Biochemist: The target is a hydrophobin from the Hyaloscypha hepaticicola/Rhizoscyphus ericae species complex, and the binder is an 84-residue minibinder.

Target sequence: MRFSTTSLMPLLPLLTTTTTAFSCNSTFPLTVCCGAYIPYETGSATDLAIFCGPAPLNSTIDMATNITSTEAYCPAAASVTDQRYPGCCQRYESREEMAFNCLPQ

Starting binder: NNAKPVDDPELLRQIVKDLKEAHAIYVELLEGGGYSLQEKKEMAREVLRRVTKILEKYREHFPQRVIDTLEETMAVAQAIIDAN

This is the structural model for those sequences.
């Protein structure tokens, strides 16, 4: 039944899964969106990340100062298992969709 | 998230290696061209074998989201194996 799926389009999940903009510092400069973060060593500040892609960027201009600000975000996914989460990493291997030395944001 | 941290660099290398190898086959299965249905089923069986073993060996180190994603991968592979 095609009509039931379109009438229940999940605006509510989009509203409840709003993404937060983030930025990375120079120590962990790569902005990524990853499916999961695997902790490495108790007390380690850095994780292995998997199912990663580069984070989309959004730029805005402060009209009072004319300064451009650029921030990353991870788009909301249609399902929870497809959702990718923000991270700041030292190395990203795009072919393998893996990132290394990551701080989840 | 109750995953046991990976405390051993060699274990981390094994996890990375096993994940990369399974991922390469899975991407080729989903995005590659020129495969017959039987060839796709063989690739899907290999993905299923590798991901099952990854979960058997490393489950305690994986946050639930990693486990869920790997189980979804297994379900996709199984659906291809079962296709006509």
């Amino acid at each position: 039944m095609r009509f039931s799926t379109t009438s229940l389009m999940p605006l509510l999940p989009l509203l409840t899964t709003t993404t937060t903009a983030f930025s990375c510092n120079s120590t962990f400069p790569l902005t990524v969106c990853c499916g999961a973060y695997i902790p490495y060593e108790t007390g380690s500040a850095t994780d292995l990340a998997i199912f990663c892609g580069p984070a989309p960027l959004n730029s805005t201009i402060d009209m009072a100062t004319n300064i451009t600000s650029t921030e990353a975000y991870c788009p909301a996914a249609a399902s929870v298992t497809d959702q990718r989460y923000p991270g700041c990493c030292q190395r990203y291997e795009s072919r393998e969709e893996m990132a290394f030395n990551c701080l989840p944001q | 998230n109750n995953a046991k941290p990976v405390d051993d660099p060699e274990l981390l290398r094994q996890i990375v290696k096993d994940l990369k190898e399974a991922h390469a086959i899975y991407v080729e299965l989903l995005e590659g061209g020129g495969y017959s249905l039987q060839e796709k089923k063989e690739m899907a069986r290999e993905v299923l074998r590798r991901v099952t073993k990854i979960l058997e060996k490393y489950r305690e180190h994986f946050p639930q989201r990693v486990i869920d994603t790997l189980e979804e991968t297994m379900a996709v592979a199984q659906a291809i194996i079962d296709a006509n």

Where does the binder sit?

Structural biologist: Mainly along the target's strand and loop from A36 to T42, with further contacts at L48 and Y85. The structures and every change in binding are computed predictions, with no measurement to confirm them.

Biochemist: In the first trial, does V16R strengthen binding?

Structural biologist: No, predicted binding gets weaker. V16, in the binder's first helix, has no steady target contact, and with arginine the complex cannot be modelled confidently. A long, charged side chain may be hard to accommodate there.

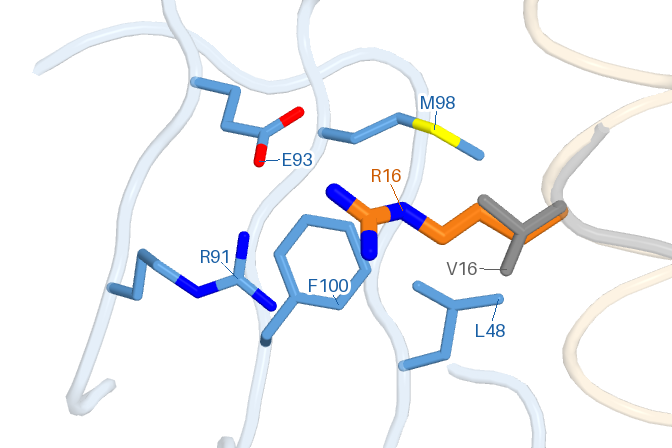
V16R overlaid on the parent pose near target L48, M98 and F100, with the old side chain gray, the new one orange and target residues blue. Each close-up shows one of several predicted models, with close polar atoms joined by dashes; the discussion ignores those that don't recur across predictions.

Biochemist: If the P5L variant were made, would it lose grip?

Structural biologist: Yes, its grip is expected to loosen. Binder P5 rests against target P39, E41 and T42, whereas the leucine variant has no reliable placement. Proline restricts the backbone, which may keep this binder loop in shape.

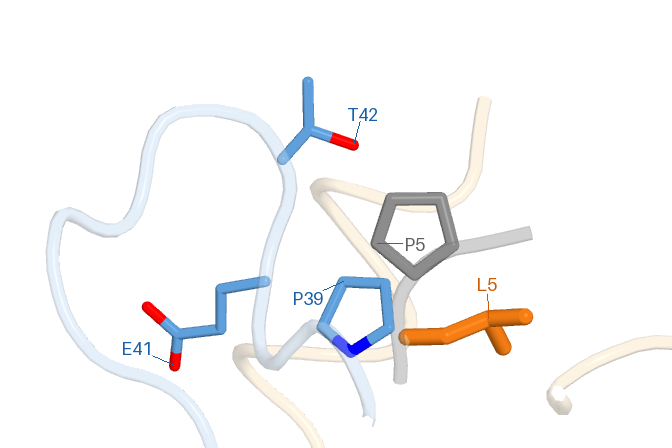
P5L overlaid on the parent pose beside target P39, E41 and T42.

Biochemist: Could V16L with R65M give a tighter hold?

Structural biologist: No, the predicted hold is looser. Binder R65, in the third helix, lies against target Y85, while V16 has no steady partner. The variant's position is uncertain, and I cannot separate the two mutations' effects.

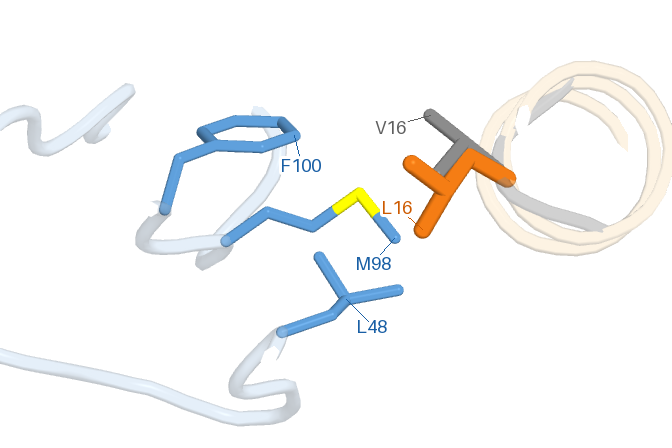
V16L overlaid on the parent pose near target L48, M98 and F100.

Biochemist: Can the variant with P63V and T69E out-bind the parent sequence, our best design so far?

Structural biologist: No, it is predicted to fall short. Binder P63, in a loop, sits on target I38 and P39, and T69 in the third helix grazes target T81. No dependable pose emerges for the variant. Either the lost proline or the added charge could be responsible.

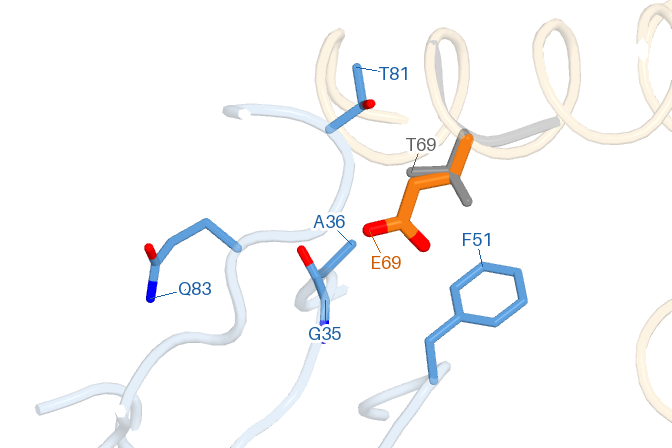
T69E overlaid on the parent pose near target A36, F51 and T81.

Biochemist: Does V6Y strengthen binding?

Structural biologist: No, computed binding weakens. Binder V6 forms a backbone-to-backbone hydrogen bond with target P39 and leans on Y40. Tyrosine leaves the pose unresolved, perhaps because its bulky ring disturbs that close pairing.

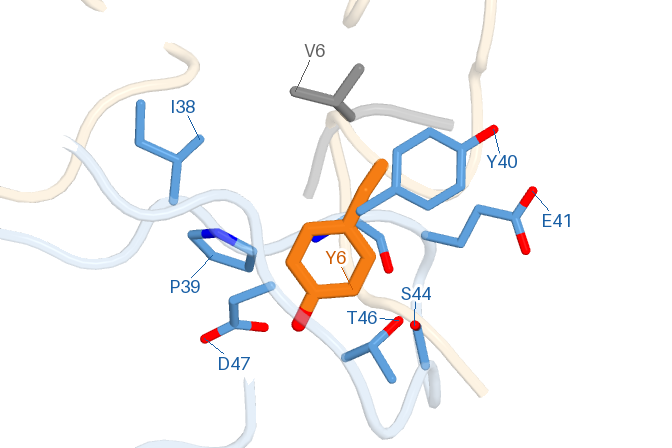
V6Y overlaid on the parent pose beside target P39, Y40 and E41.

Biochemist: Would an R65V variant lose grip?

Structural biologist: Yes, the prediction is a looser grip. Arginine lies against target Y85, but with valine the binder finds no convincing position. A short, branched side chain may not reach the ring, and it suits a helix less well.

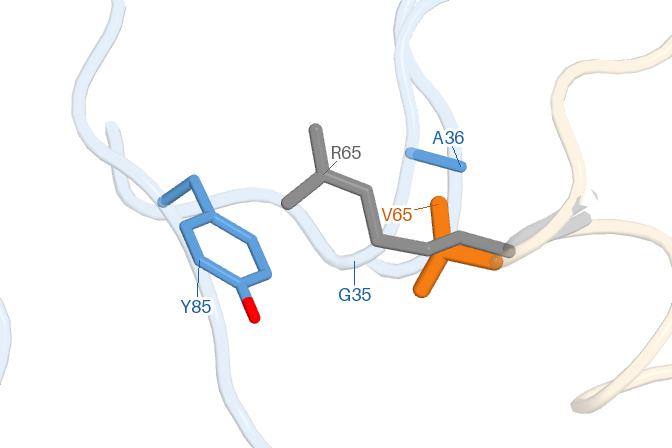
R65V overlaid on the parent pose near target A36 and Y85.

Biochemist: Could Y26L with T69N give a tighter hold?

Structural biologist: Yes, a tighter hold is predicted, and this becomes the parent sequence. Binder position 26, in the first helix, has no steady target contact before or after. N69 brushes target V80 as well as T81. The binder shifts, however: its P5 gains target Y40, its L19 meets I50, and its K20 forms a salt bridge with E96. The gain probably comes from this repositioning, though neither mutation can be credited alone.

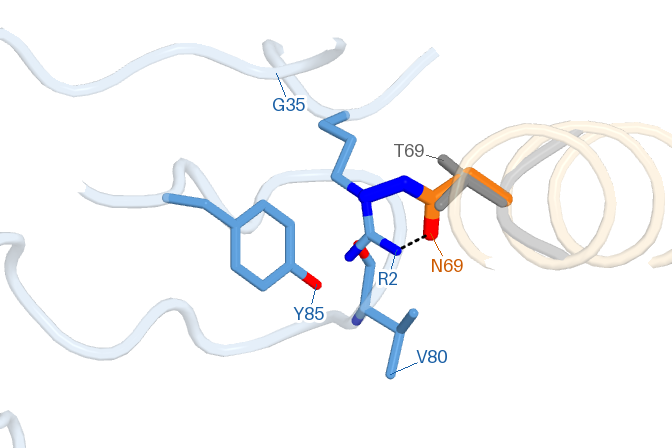
T69N near target V80 and Y85, with the earlier binder overlaid on the variant's pose.

Biochemist: Can L30N out-bind this parent sequence?

Structural biologist: No, it falls far short in the prediction. Binder L30, in the first helix, has no steady target contact, and the variant cannot be placed reliably. The contacts don't explain this, although leucine may support the binder's own fold.

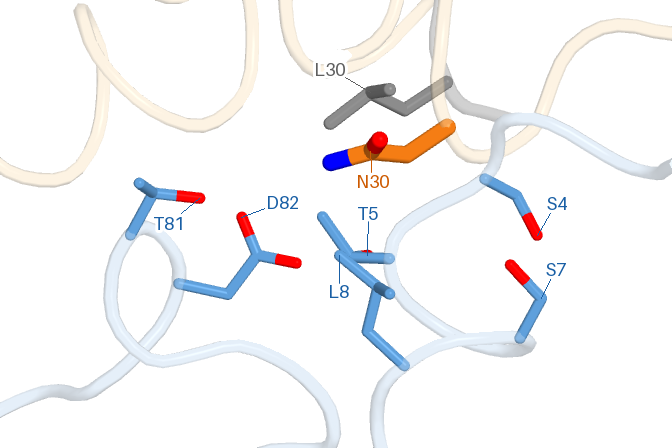
L30N near target T81 and D82.

Biochemist: Does P5I with D7W strengthen binding?

Structural biologist: No, predicted binding gets much weaker. Binder P5 and D7 both lie along the target's Y40 to T42 loop, where D7 hydrogen-bonds to T42 and to the backbone of Y40. The variant's pose is uncertain. It gives up a rigid ring and a small polar group together, so either could matter.

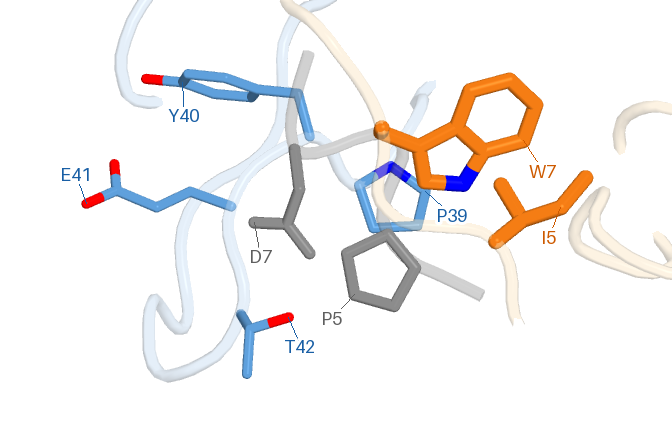
P5I and D7W overlaid on the parent pose along target P39 to T42.

Biochemist: If V6K were made, would it lose grip?

Structural biologist: Yes, its modelled grip loosens greatly. Valine pairs with the backbone of target P39 and touches Y40, while lysine yields no trustworthy pose. Since tyrosine also fares poorly, I infer that this spot prefers a compact, nonpolar side chain.

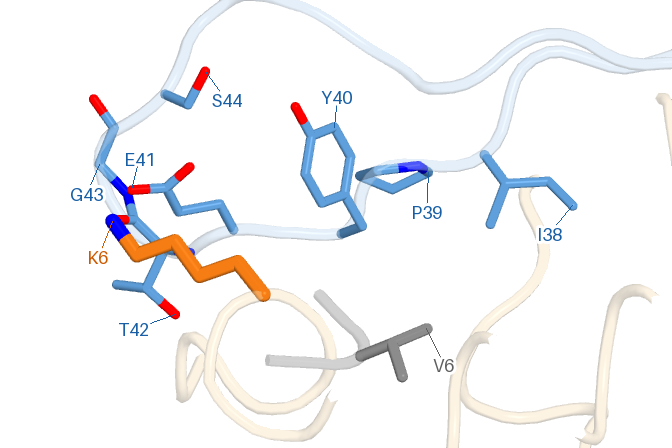
V6K overlaid on the parent pose beside target P39, Y40 and E41.

Biochemist: Could R65S give a tighter hold?

Structural biologist: No, a much looser hold is expected. The parent's arginine still rests on target Y85, and the serine variant has no well-defined placement. Like valine, serine may be too short to cover the ring.

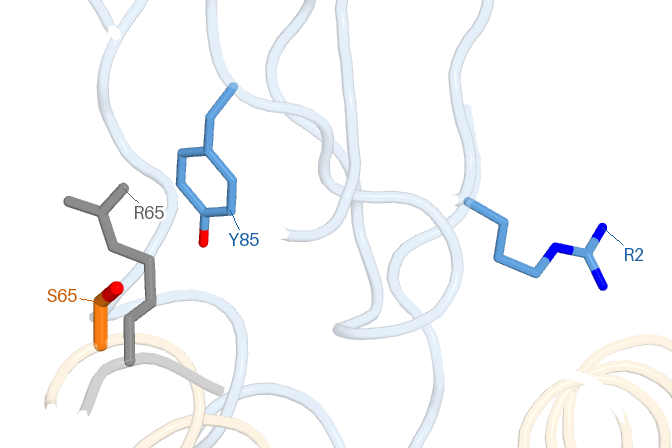
R65S near target R2 and Y85.

Biochemist: Can D7K with A79S out-bind the parent sequence?

Structural biologist: No, it is computed to fall well short, with no clear pose. Binder A79, in the third helix, has no steady target contact, whereas D7 hydrogen-bonds to target T42. That makes D7K the likelier cause, but this trial doesn't isolate it.

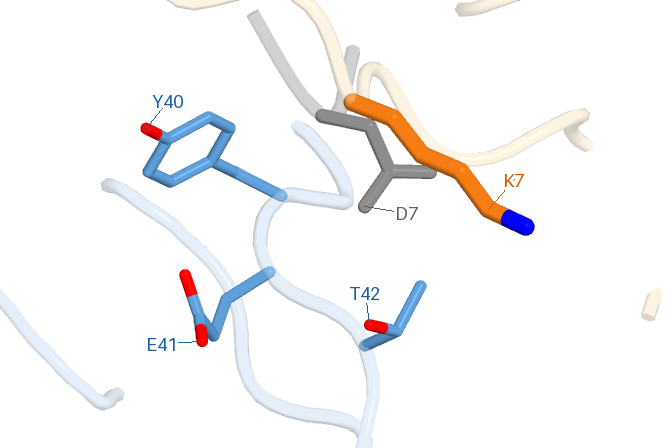
D7K beside target Y40, E41 and T42.

Biochemist: Does R65Q strengthen binding?

Structural biologist: Yes, it greatly strengthens predicted binding and joins the parent sequence. Glutamine lies against target Y85 just as arginine does. Binder V6 gains a backbone hydrogen bond with target E41, D7 loses its own with Y40, and binder E31 comes near the like-charged target D82. These changes hardly explain so large a gain. Glutamine may offer the reach that valine and serine lack, without arginine's charge. Methionine is also long and neutral, but it appears only alongside V16L, so it is no clean comparison.

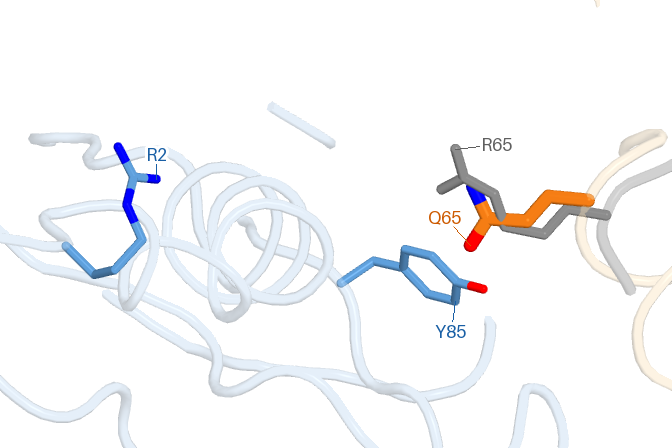
R65Q near target R2 and Y85.

Biochemist: Would a D7E variant lose grip?

Structural biologist: Yes, its predicted grip loosens sharply. Binder D7 touches target E41 and hydrogen-bonds to T42, including its backbone. Glutamate keeps the charge and adds just one carbon, yet the pose becomes unreliable. That suggests the bonds depend on aspartate's exact length.

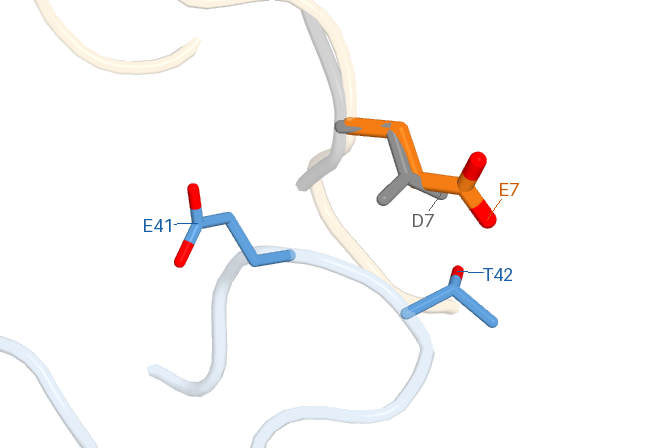
D7E overlaid on the parent pose beside target E41 and T42.

Biochemist: Could A3G give a tighter hold?

Structural biologist: No, the modelled hold is looser. Binder A3 sits against target P39, which glycine only skims. Losing the methyl group removes a small nonpolar contact and probably makes the loop floppier.

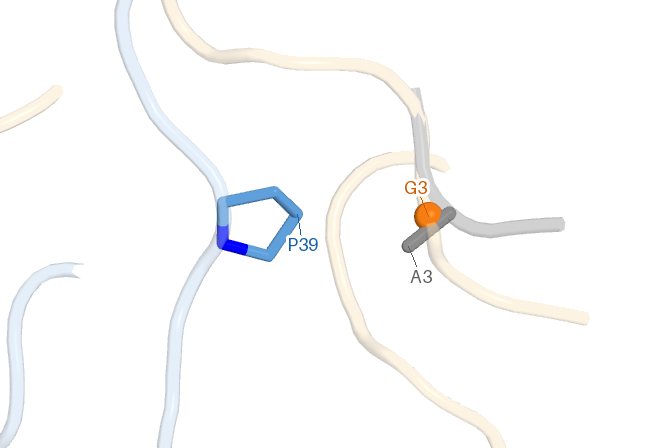
A3G beside target P39.

Biochemist: Can H23R out-bind the parent sequence?

Structural biologist: Yes, it is predicted to, and the mutation is kept. Binder H23, in the first helix, rests on target F51. Arginine keeps that contact and adds a hydrogen bond to the backbone of T81 and a salt bridge with D82. Binder L19 also gains contact with F51. Arginine's length presumably lets it lie along the ring while its charged tip reaches the acid.

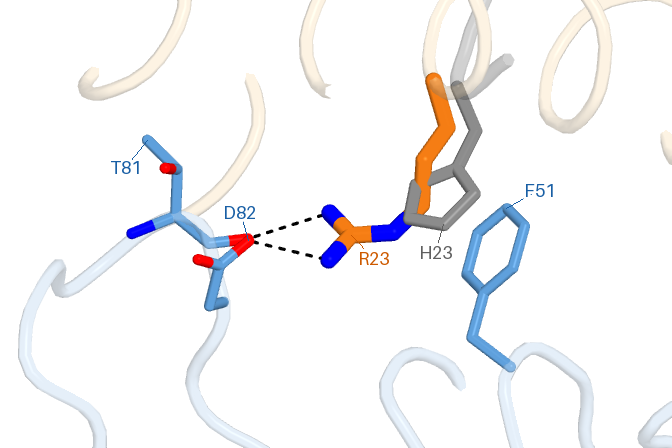
H23R with target F51, T81 and D82.

Biochemist: Which design comes out best overall?

Structural biologist: The one carrying H23R, Y26L, R65Q and T69N. Its interface is modelled with confidence, and its predicted binding is far better than the starting binder's.

Final binder: NNAKPVDDPELLRQIVKDLKEARAILVELLEGGGYSLQEKKEMAREVLRRVTKILEKYREHFPQQVIDNLEETMAVAQAIIDAN

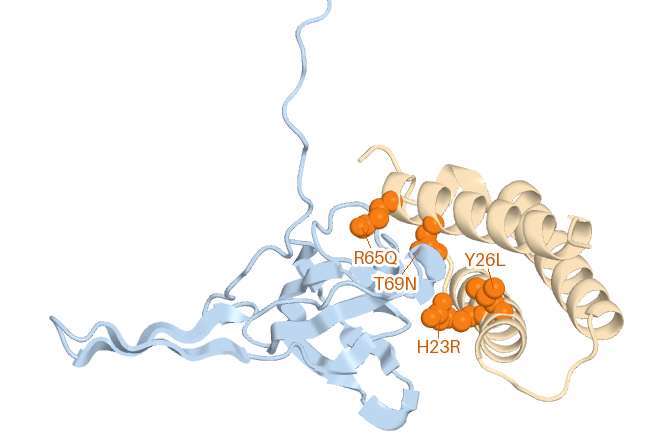
The whole final complex, with the target pale blue, the binder pale orange and the side chains that differ from the start as orange spheres.

Biochemist: So what does this target want from a binder?

Structural biologist: Along the target's P39 to T42 loop, the predictions favor small, closely fitted binder residues: A3 for its methyl group, P5 for its rigid ring, V6 for compact nonpolar contact beside its backbone hydrogen bond, and D7 for short-range hydrogen bonds to T42.

In the final model, the binder's first helix lays nonpolar L12, V16 and L19 over target Y40, L48, I50, F51 and M98. Its long, positive K20 and R23 cover F51 and pair with target E96 and D82, respectively. Binder P63 and V66 meet the target around A36 to P39, and long, neutral, polar Q65 is the favored partner for Y85. L26 and N69 are supported only as a pair.

The predictions argue against enlarging binder residues 5 to 7, even by one carbon at D7, and against glycine at 3, arginine at 16 or short side chains at 65. They also favor keeping L30, a reminder that a residue can matter without any steady contact with the target.